The target was Endonuclease V from Myxococcia, a member of a family of enzymes that cleave nucleic acids near deaminated bases. The site comprised an exposed β-strand, a neighbouring helix and the loops around them.

Target sequence: MAITDVAYFDGAAFSSRVLAASWEAQFPAEVRVVLRTPAEPYVPGDFWRRELPSLLQVLEGDAPDVIVVDGYVWLDDAGRKGLGAHLHEALGFPVVGIAKTAFAGSAHARAVLRGGSVLPLYVTSVGLPLDEAADRVLAMHGPHRLPTLVSLADRAARSGVVQP

Starting minibinder, 77 residues: MARAEIKSFTHDPETGTVTATIRVHGGDPEEFQRSFEREAAKLLKSLPPEERALARRILDALLRALEELRELARRNR

Structure prediction before any mutation:
């Protein structure tokens, strides 16, 4: 499985991809970081347009059984596509989205409570049943709200930011 | 046998793209760090001088992130 994240700093996009042998894995098998300069422009209302090129680049040559993204697969009850749905459309692999904030009107999201936190994670999916995706996210390694390897993907994306 | 392997570090000057790929094996954190530093030294020698500072900063930040994760994971086992 591939766990991904994108960070932006000084007009650059820094993307990460963490390969894990299982949903419950504590350690990564592989970590990849891509610095992309310039970052794609921000597009109001279509956030996926900025992130998708960076995700395609960091996933190049990969054939994971599932991709995890930071954000939503579906944005509303009508099935408006989010980042994860566009990624699935481009690559054909199952995608699970893990979002930290509720998106108004999203009926496709399942709330998951982890690590004793009162703040849920919001799970969406394509190519994998939502109930299964939610159970898998709940089972991911770690004692905190965010799974261990999701936190690694975040830190790896930010490690591409070079401070003078 | 190496506990960490730097599979690739590439710079495409046409796109301004830098890619770093690291394979991680389980095991002893000290073995991992020594393995990583050995691979990093080999990579830096192979790079043009103008790319070495950037490559060193990225590799050091990745090593720190992986060490923090492995340390957390050991305590929770």
């Amino acid at each position: 499985m591939a766990i991904t994240d994108v960070a932006y700093f000084d007009g650059a996009a820094f993307s990460s991809r963490v390969l894990a042998a299982s949903w419950e894995a504590q350690f990564p098998a592989e970590v990849r970081v891509v610095l992309r300069t310039p970052a794609e422009p921000y597009v109001p209302g279509d956030f996926w347009r900025r992130e998708l090129p960076s995700l395609l680049q960091v996933l190049e040559g990969d054939a994971p059984d599932v991709i995890v993204v930071d954000g939503y697969v579906w944005l509303d009850d009508a099935g408006r596509k989010g980042l994860g749905a566009h990624l699935h459309e481009a690559l054909g692999f199952p995608v699970v989205g893990i979002a930290k904030t509720a998106f108004a009107g999203s009926a496709h999201a399942r709330a998951v409570l982890r690590g004793g936190s009162v703040l849920p994670l919001y799970v969406t999916s394509v190519g994998l049943p939502l109930d299964e995706a939610a159970d898998r996210v709940l089972a991911m390694h770690g004692p905190h709200r965010l799974p261990t390897l999701v936190s690694l993907a975040d830190r790896a994306a930010r490690s591409g930011v070079v401070q003078p | 046998m190496a506990r960490a392997e730097i599979k690739s570090f590439t710079h495409d000057p046409e796109t301004g793209t830098v890619t770093a790929t690291i394979r991680v094996h389980g095991g002893d954190p000290e073995e991992f760090q020594r393995s990583f530093e050995r691979e990093a030294a080999k990579l830096l020698k192979s790079l043009p001088p103008e790319e070495r500072a950037l490559a060193r900063r990225i590799l050091d930040a990745l090593l720190r992130a992986l060490e923090e994760l492995r340390e957390l994971a050991r305590r929770n086992r």

Every structure and every effect of a substitution described here came from computational prediction, not measurement.

In the starting model, strand 2 of the binder paired with the target strand through backbone hydrogen bonds, from binder V18, A20, I22 and V24 to target L35, V33, V31 and A29. Binder helix 2 lay against target L152, R155 and A156. Salt bridges joined binder K7 to target E30 and binder E68 to target R155.

The first variant combined H25I in strand 2, F32W in helix 1 and A65G in helix 2. Binder H25 and F32 had no persistent target contact, and A65 only grazed target L152 and R155. Taken as a whole, the variant was predicted to bind more tightly than the start, and it became the working design. W32 now rested on target F27, while I25 stayed off the target and G65 remained marginal. The larger ring was a plausible contributor, though this variant could not separate the substitutions.

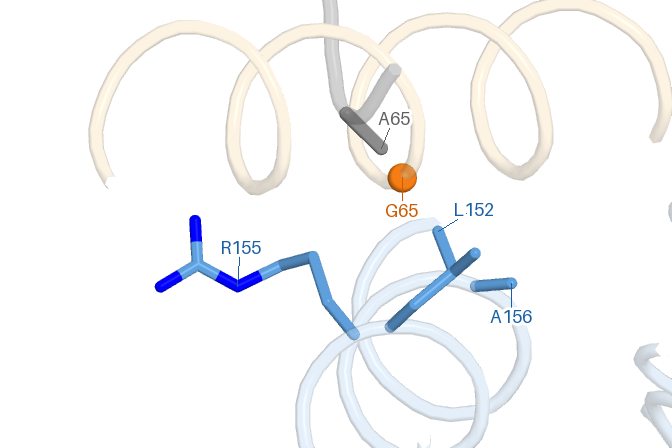
A65G beside target L152, R155 and A156, with the old side chain in gray, the new one in orange and target residues in blue. In every panel, a dashed line is a polar contact in that particular model; some don't hold up in repeat predictions, and the text doesn't count them.

W32F put phenylalanine back in place of the tryptophan that touched target F27. Under this substitution the modelled interface became weaker, so W32 stayed. F32 had no lasting contact with the target, and binder I22 lost its packing against target V31. This isolated a benefit from tryptophan, probably because its larger ring system could reach the target loop.

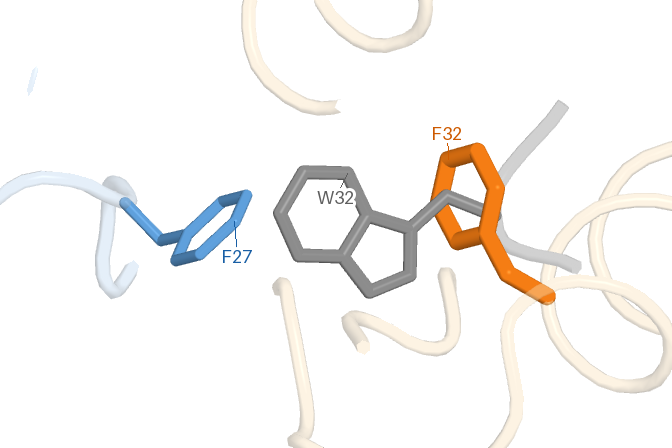
W32F with target F27.

T17I replaced a threonine in binder strand 2 that lay against target R36. Benchmarked against the working design, the variant ranked far higher for predicted binding and was carried forward. I17 leaned on target Q57, and binder R57 gained contact with target L35. Isoleucine keeps the β-branching that suits a strand, and its extra nonpolar surface may have fitted the methylene groups of the glutamine.

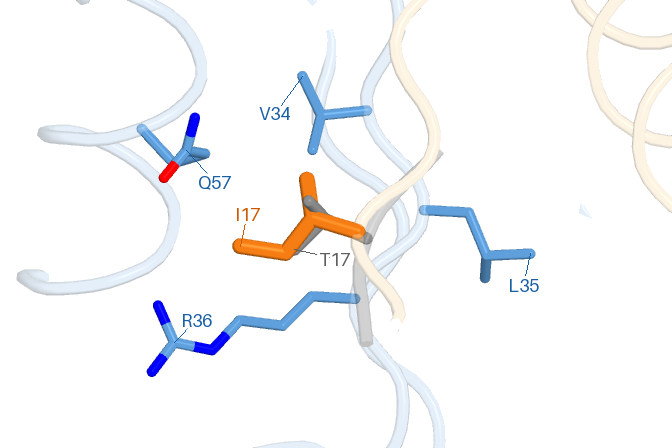
T17I among target V34, L35, R36 and Q57.

A20R altered the middle of binder strand 2, where the alanine backbone was hydrogen-bonded to target V33. Taken alone, it was expected to bind far less tightly than the working design and was dropped. The pose shifted: R20 paired with target L35, binder V18 moved along to target T37, and the salt bridge from binder K7 to target E30 broke. The long, charged side chain probably could not fit in the original strand register.

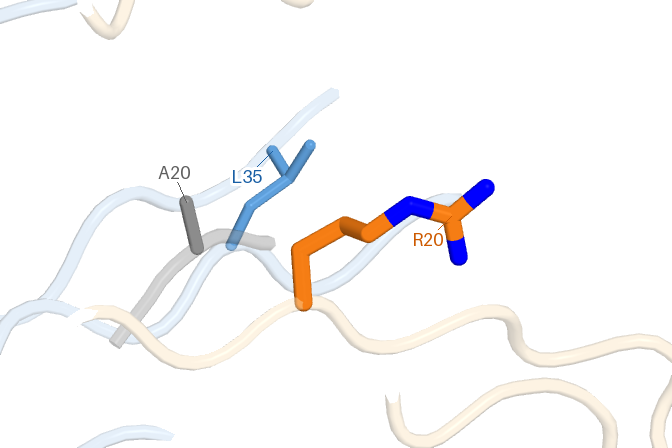
A20R near target L35, with the old binder laid onto the new pose.

L69Q exchanged a helix 2 leucine that nestled against target P28 and L152. With it, the computed interface became much weaker, and leucine was retained. Q69 lay against target F27 and T148 instead, and binder T21 and I22 lost packing along the target strand. In this background, the polar amide apparently did not make up for the lost hydrophobic contact.

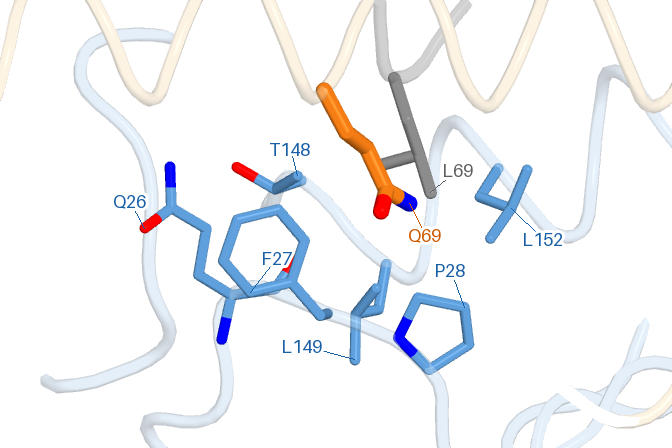
L69Q with target Q26, F27, P28, T148, L149 and L152.

I22Y changed a strand 2 residue that met target V31 through both backbone and side chain. Compared with the working design, it ranked far lower for predicted binding and was set aside. Y22 kept both kinds of contact, but in binder helix 2, R57 lost target L35 and I58 lost target V33. The bulky ring may have disturbed how the binder's strand and helix sat together.

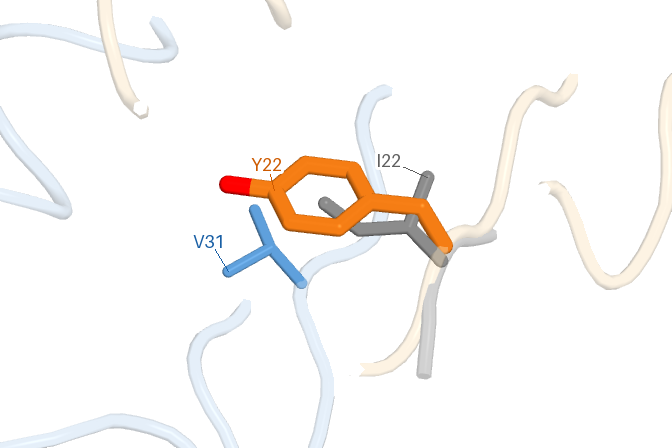
I22Y next to target V31.

D60Q neutralized a helix 2 aspartate that had no regular partner on the target. On its own, the variant was predicted to bind about as tightly as the working design, and it was not adopted. Q60 only brushed target S159, V162 and Q163, which suggested a position too peripheral to matter much.

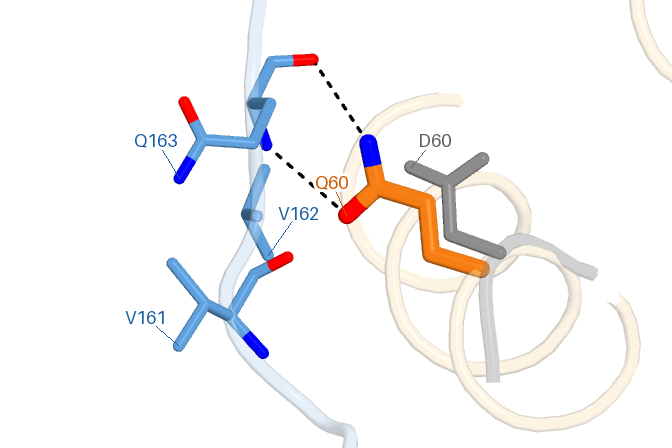
D60Q near target V161, V162 and Q163.

R64S shortened a helix 2 arginine that rested on target S159. Under R64S, the modelled interface became neither clearly stronger nor weaker, and arginine stayed. S64 formed a hydrogen bond to the same target serine, while binder R57 and I58 lost contact with target L35. The changes may have offset each other, or this edge position may have contributed little.

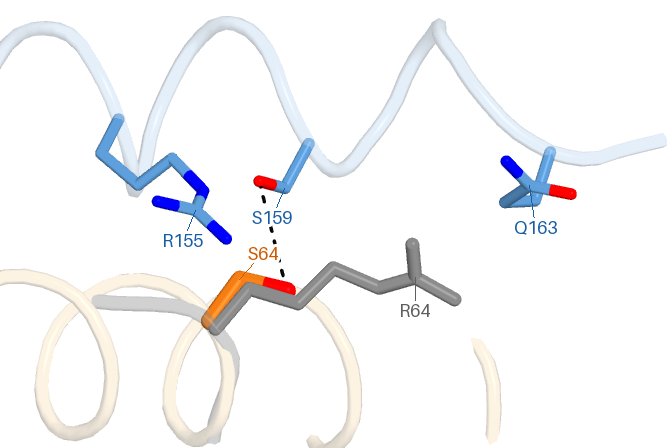
R64S with target R155, S159 and Q163.

V18I added a methyl group to a strand 2 valine whose backbone paired with target L35. Set against the working design, it ranked far lower for computed binding and was discarded. I18 kept the pairing and added side-chain contact with L35, but binder R57 lost that leucine and binder P29 lost target F27. Crowding around L35 was possible, though the contacts did not explain so large a drop.

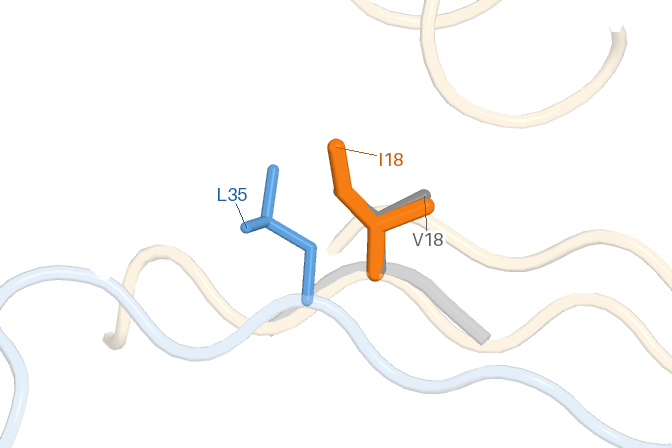
V18I beside target L35.

I58V trimmed a helix 2 isoleucine that sat against target F14, V33, V34 and L35. Taken alone, the variant was predicted to bind more tightly, and it became the working design. V58 still touched F14, V33 and L35, while binder R57 gained target F14 and binder A61 moved from target S159 to V33. The smaller side chain may have let the helix settle more snugly on this hydrophobic patch.

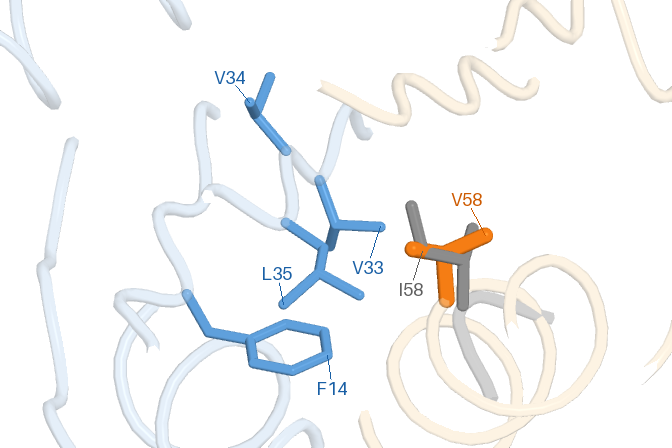
I58V among target F14, V33, V34 and L35.

L69D placed an aspartate where binder leucine contacted target P28 and L152. With this substitution the predicted interface became much weaker, and the working design stood. D69 made only glancing contact with target T148 and R155, and binder W32 came off target F27. A short, charged side chain probably left L152 uncovered and was costly to shield from water.

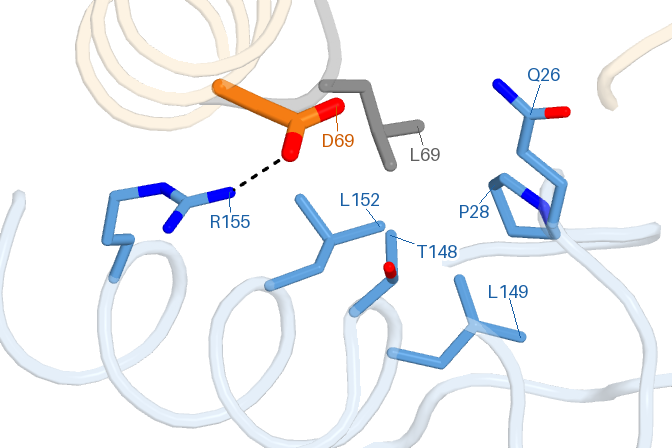
L69D with target Q26, P28, T148, L149, L152 and R155.

R57L and N76E were made together in helix 2, where R57 touched target F14 and L35 and N76 touched target P143. Benchmarked against the working design, the pair ranked higher for predicted binding, and both were kept. Each new residue retained its predecessor's partners, and binder V24 gained packing against target A29. Leucine plausibly suited the nonpolar patch better than arginine, but neither substitution was tested separately.

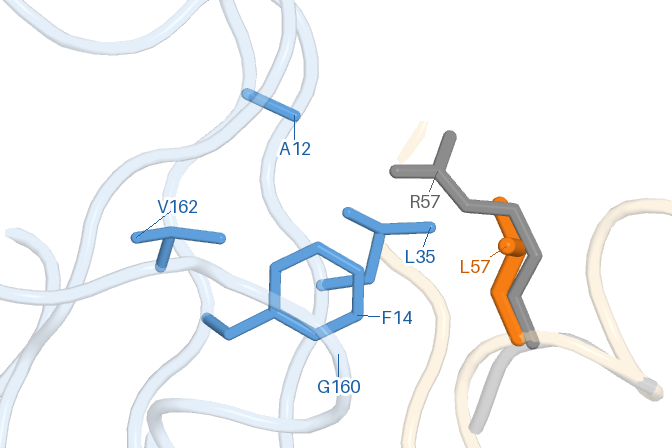
R57L near target A12, F14, L35, G160 and V162.

The next variant paired Q33V in helix 1 with L69Q. Binder Q33 had no sustained target contact, and L69 still lay against target P28 and L152. Taken together, the substitutions were expected to tighten binding, and both entered the working design. Binder V33 stayed off the target. Q69 hydrogen-bonded to the backbone of target T148 while keeping contact with L152, and binder E68 gained a hydrogen bond to target S151. The earlier glutamine had lost L152, so its value seemed to depend on its placement. Whether Q33V or the intervening substitutions made the difference remained unresolved.

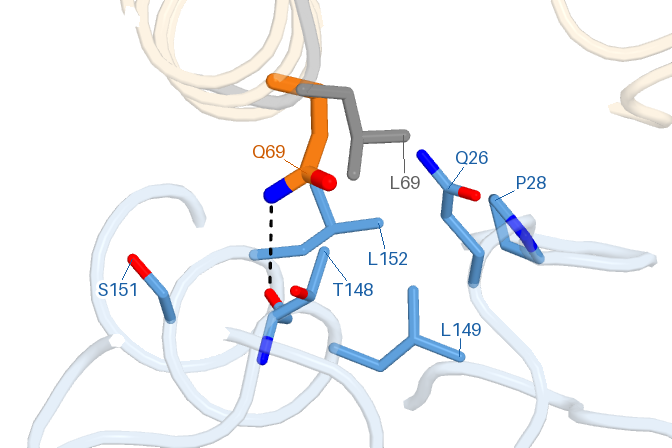
L69Q with target Q26, P28, T148, L149, S151 and L152.

T21K and E68R added positive charge to strand 2 and helix 2. Binder T21 had hydrogen-bonded to target R32, while E68 had bonded to target S151 and lain along R155. Under the pair, the computed interface was about as strong as before, and neither was kept. K21 and R68 sat close to the like charges of target R32 and R155, respectively. Binder K7 lost its salt bridge to target E30, but binder E71 formed one with R155, perhaps in compensation.

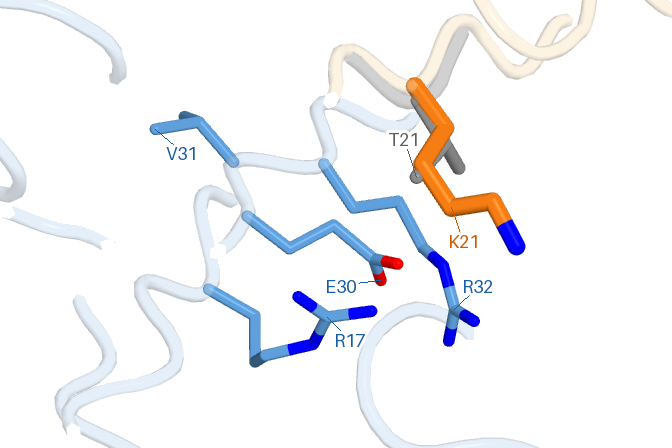
T21K beside target R17, E30, V31 and R32.

R64F replaced the helix 2 arginine that touched target S159 and the similarly charged R155. Relative to the working design, it ranked about equally for predicted binding and was not taken forward. F64 kept both partners and reached target V162. Removing the like charge brought no evident gain, which, as with serine, suggested a tolerant position.

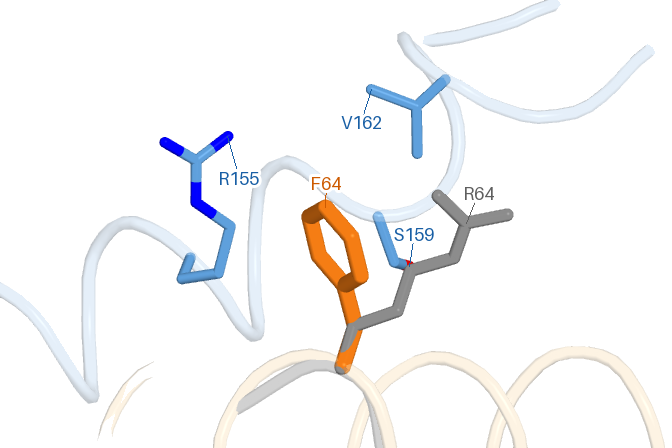
R64F with target R155, S159 and V162.

T15A, in a binder loop, was combined with L57M and A61G in helix 2. T15 had skimmed target T37, L57 had covered target F14 and L35, and A61 had touched target V33. As a set, they were predicted to bind about as tightly as the working design, which stayed unchanged. A15 and M57 kept the same partners, while G61 made only faint contact. A new backbone hydrogen bond from binder G16 to target T37 may have balanced that loss.

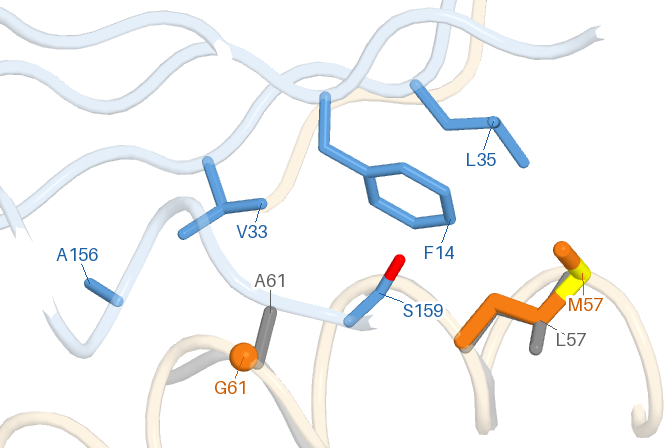
L57M and A61G among target F14, V33, L35, A156 and S159.

The best design overall carried T17I, H25I, F32W, Q33V, R57L, I58V, A65G, L69Q and N76E. It ranked far above the start for predicted binding, and its interface was modelled with confidence.

Final sequence: MARAEIKSFTHDPETGIVTATIRVIGGDPEEWVRSFEREAAKLLKSLPPEERALARLVLDALLRGLEEQRELARRER

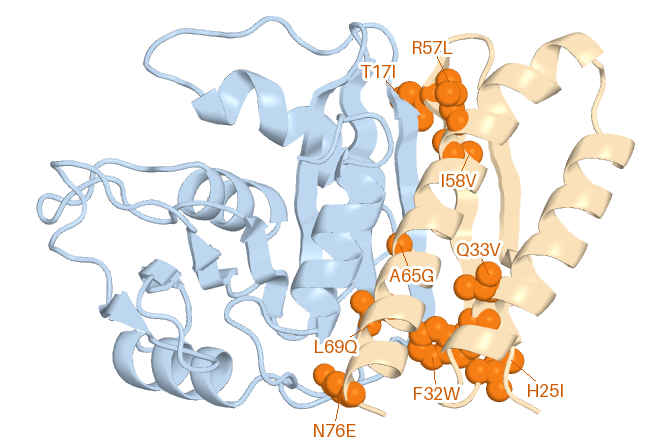
The whole final complex, with the target in pale blue, the binder in pale orange and side chains that differ from the start as orange spheres.

For this target, the predictions favored a binder strand paired in register with target A29 to L35 through binder positions 18, 20, 22 and 24. Valine at 18, alanine at 20 and isoleucine at 22 were each much preferred to the larger residue tried. Toward the two ends of this pairing, more nonpolar surface helped, with isoleucine at 17 against target Q57 and tryptophan at 32 against target F27.

On binder helix 2, the predictions favored a compact valine at 58 over target V33 and L35, and accommodated leucine or methionine at 57 over target F14 and L35. Position 69 fared best with an uncharged side chain that stayed on target L152, either leucine or, in a suitable background, a glutamine that also bonded to the target backbone. Binder positions 60 and 64 tolerated the substitutions tried without clear gain. The changes to avoid were added bulk at 18, 20 or 22, a smaller ring at 32, and aspartate or any other substitution at 69 that gave up contact with target L152.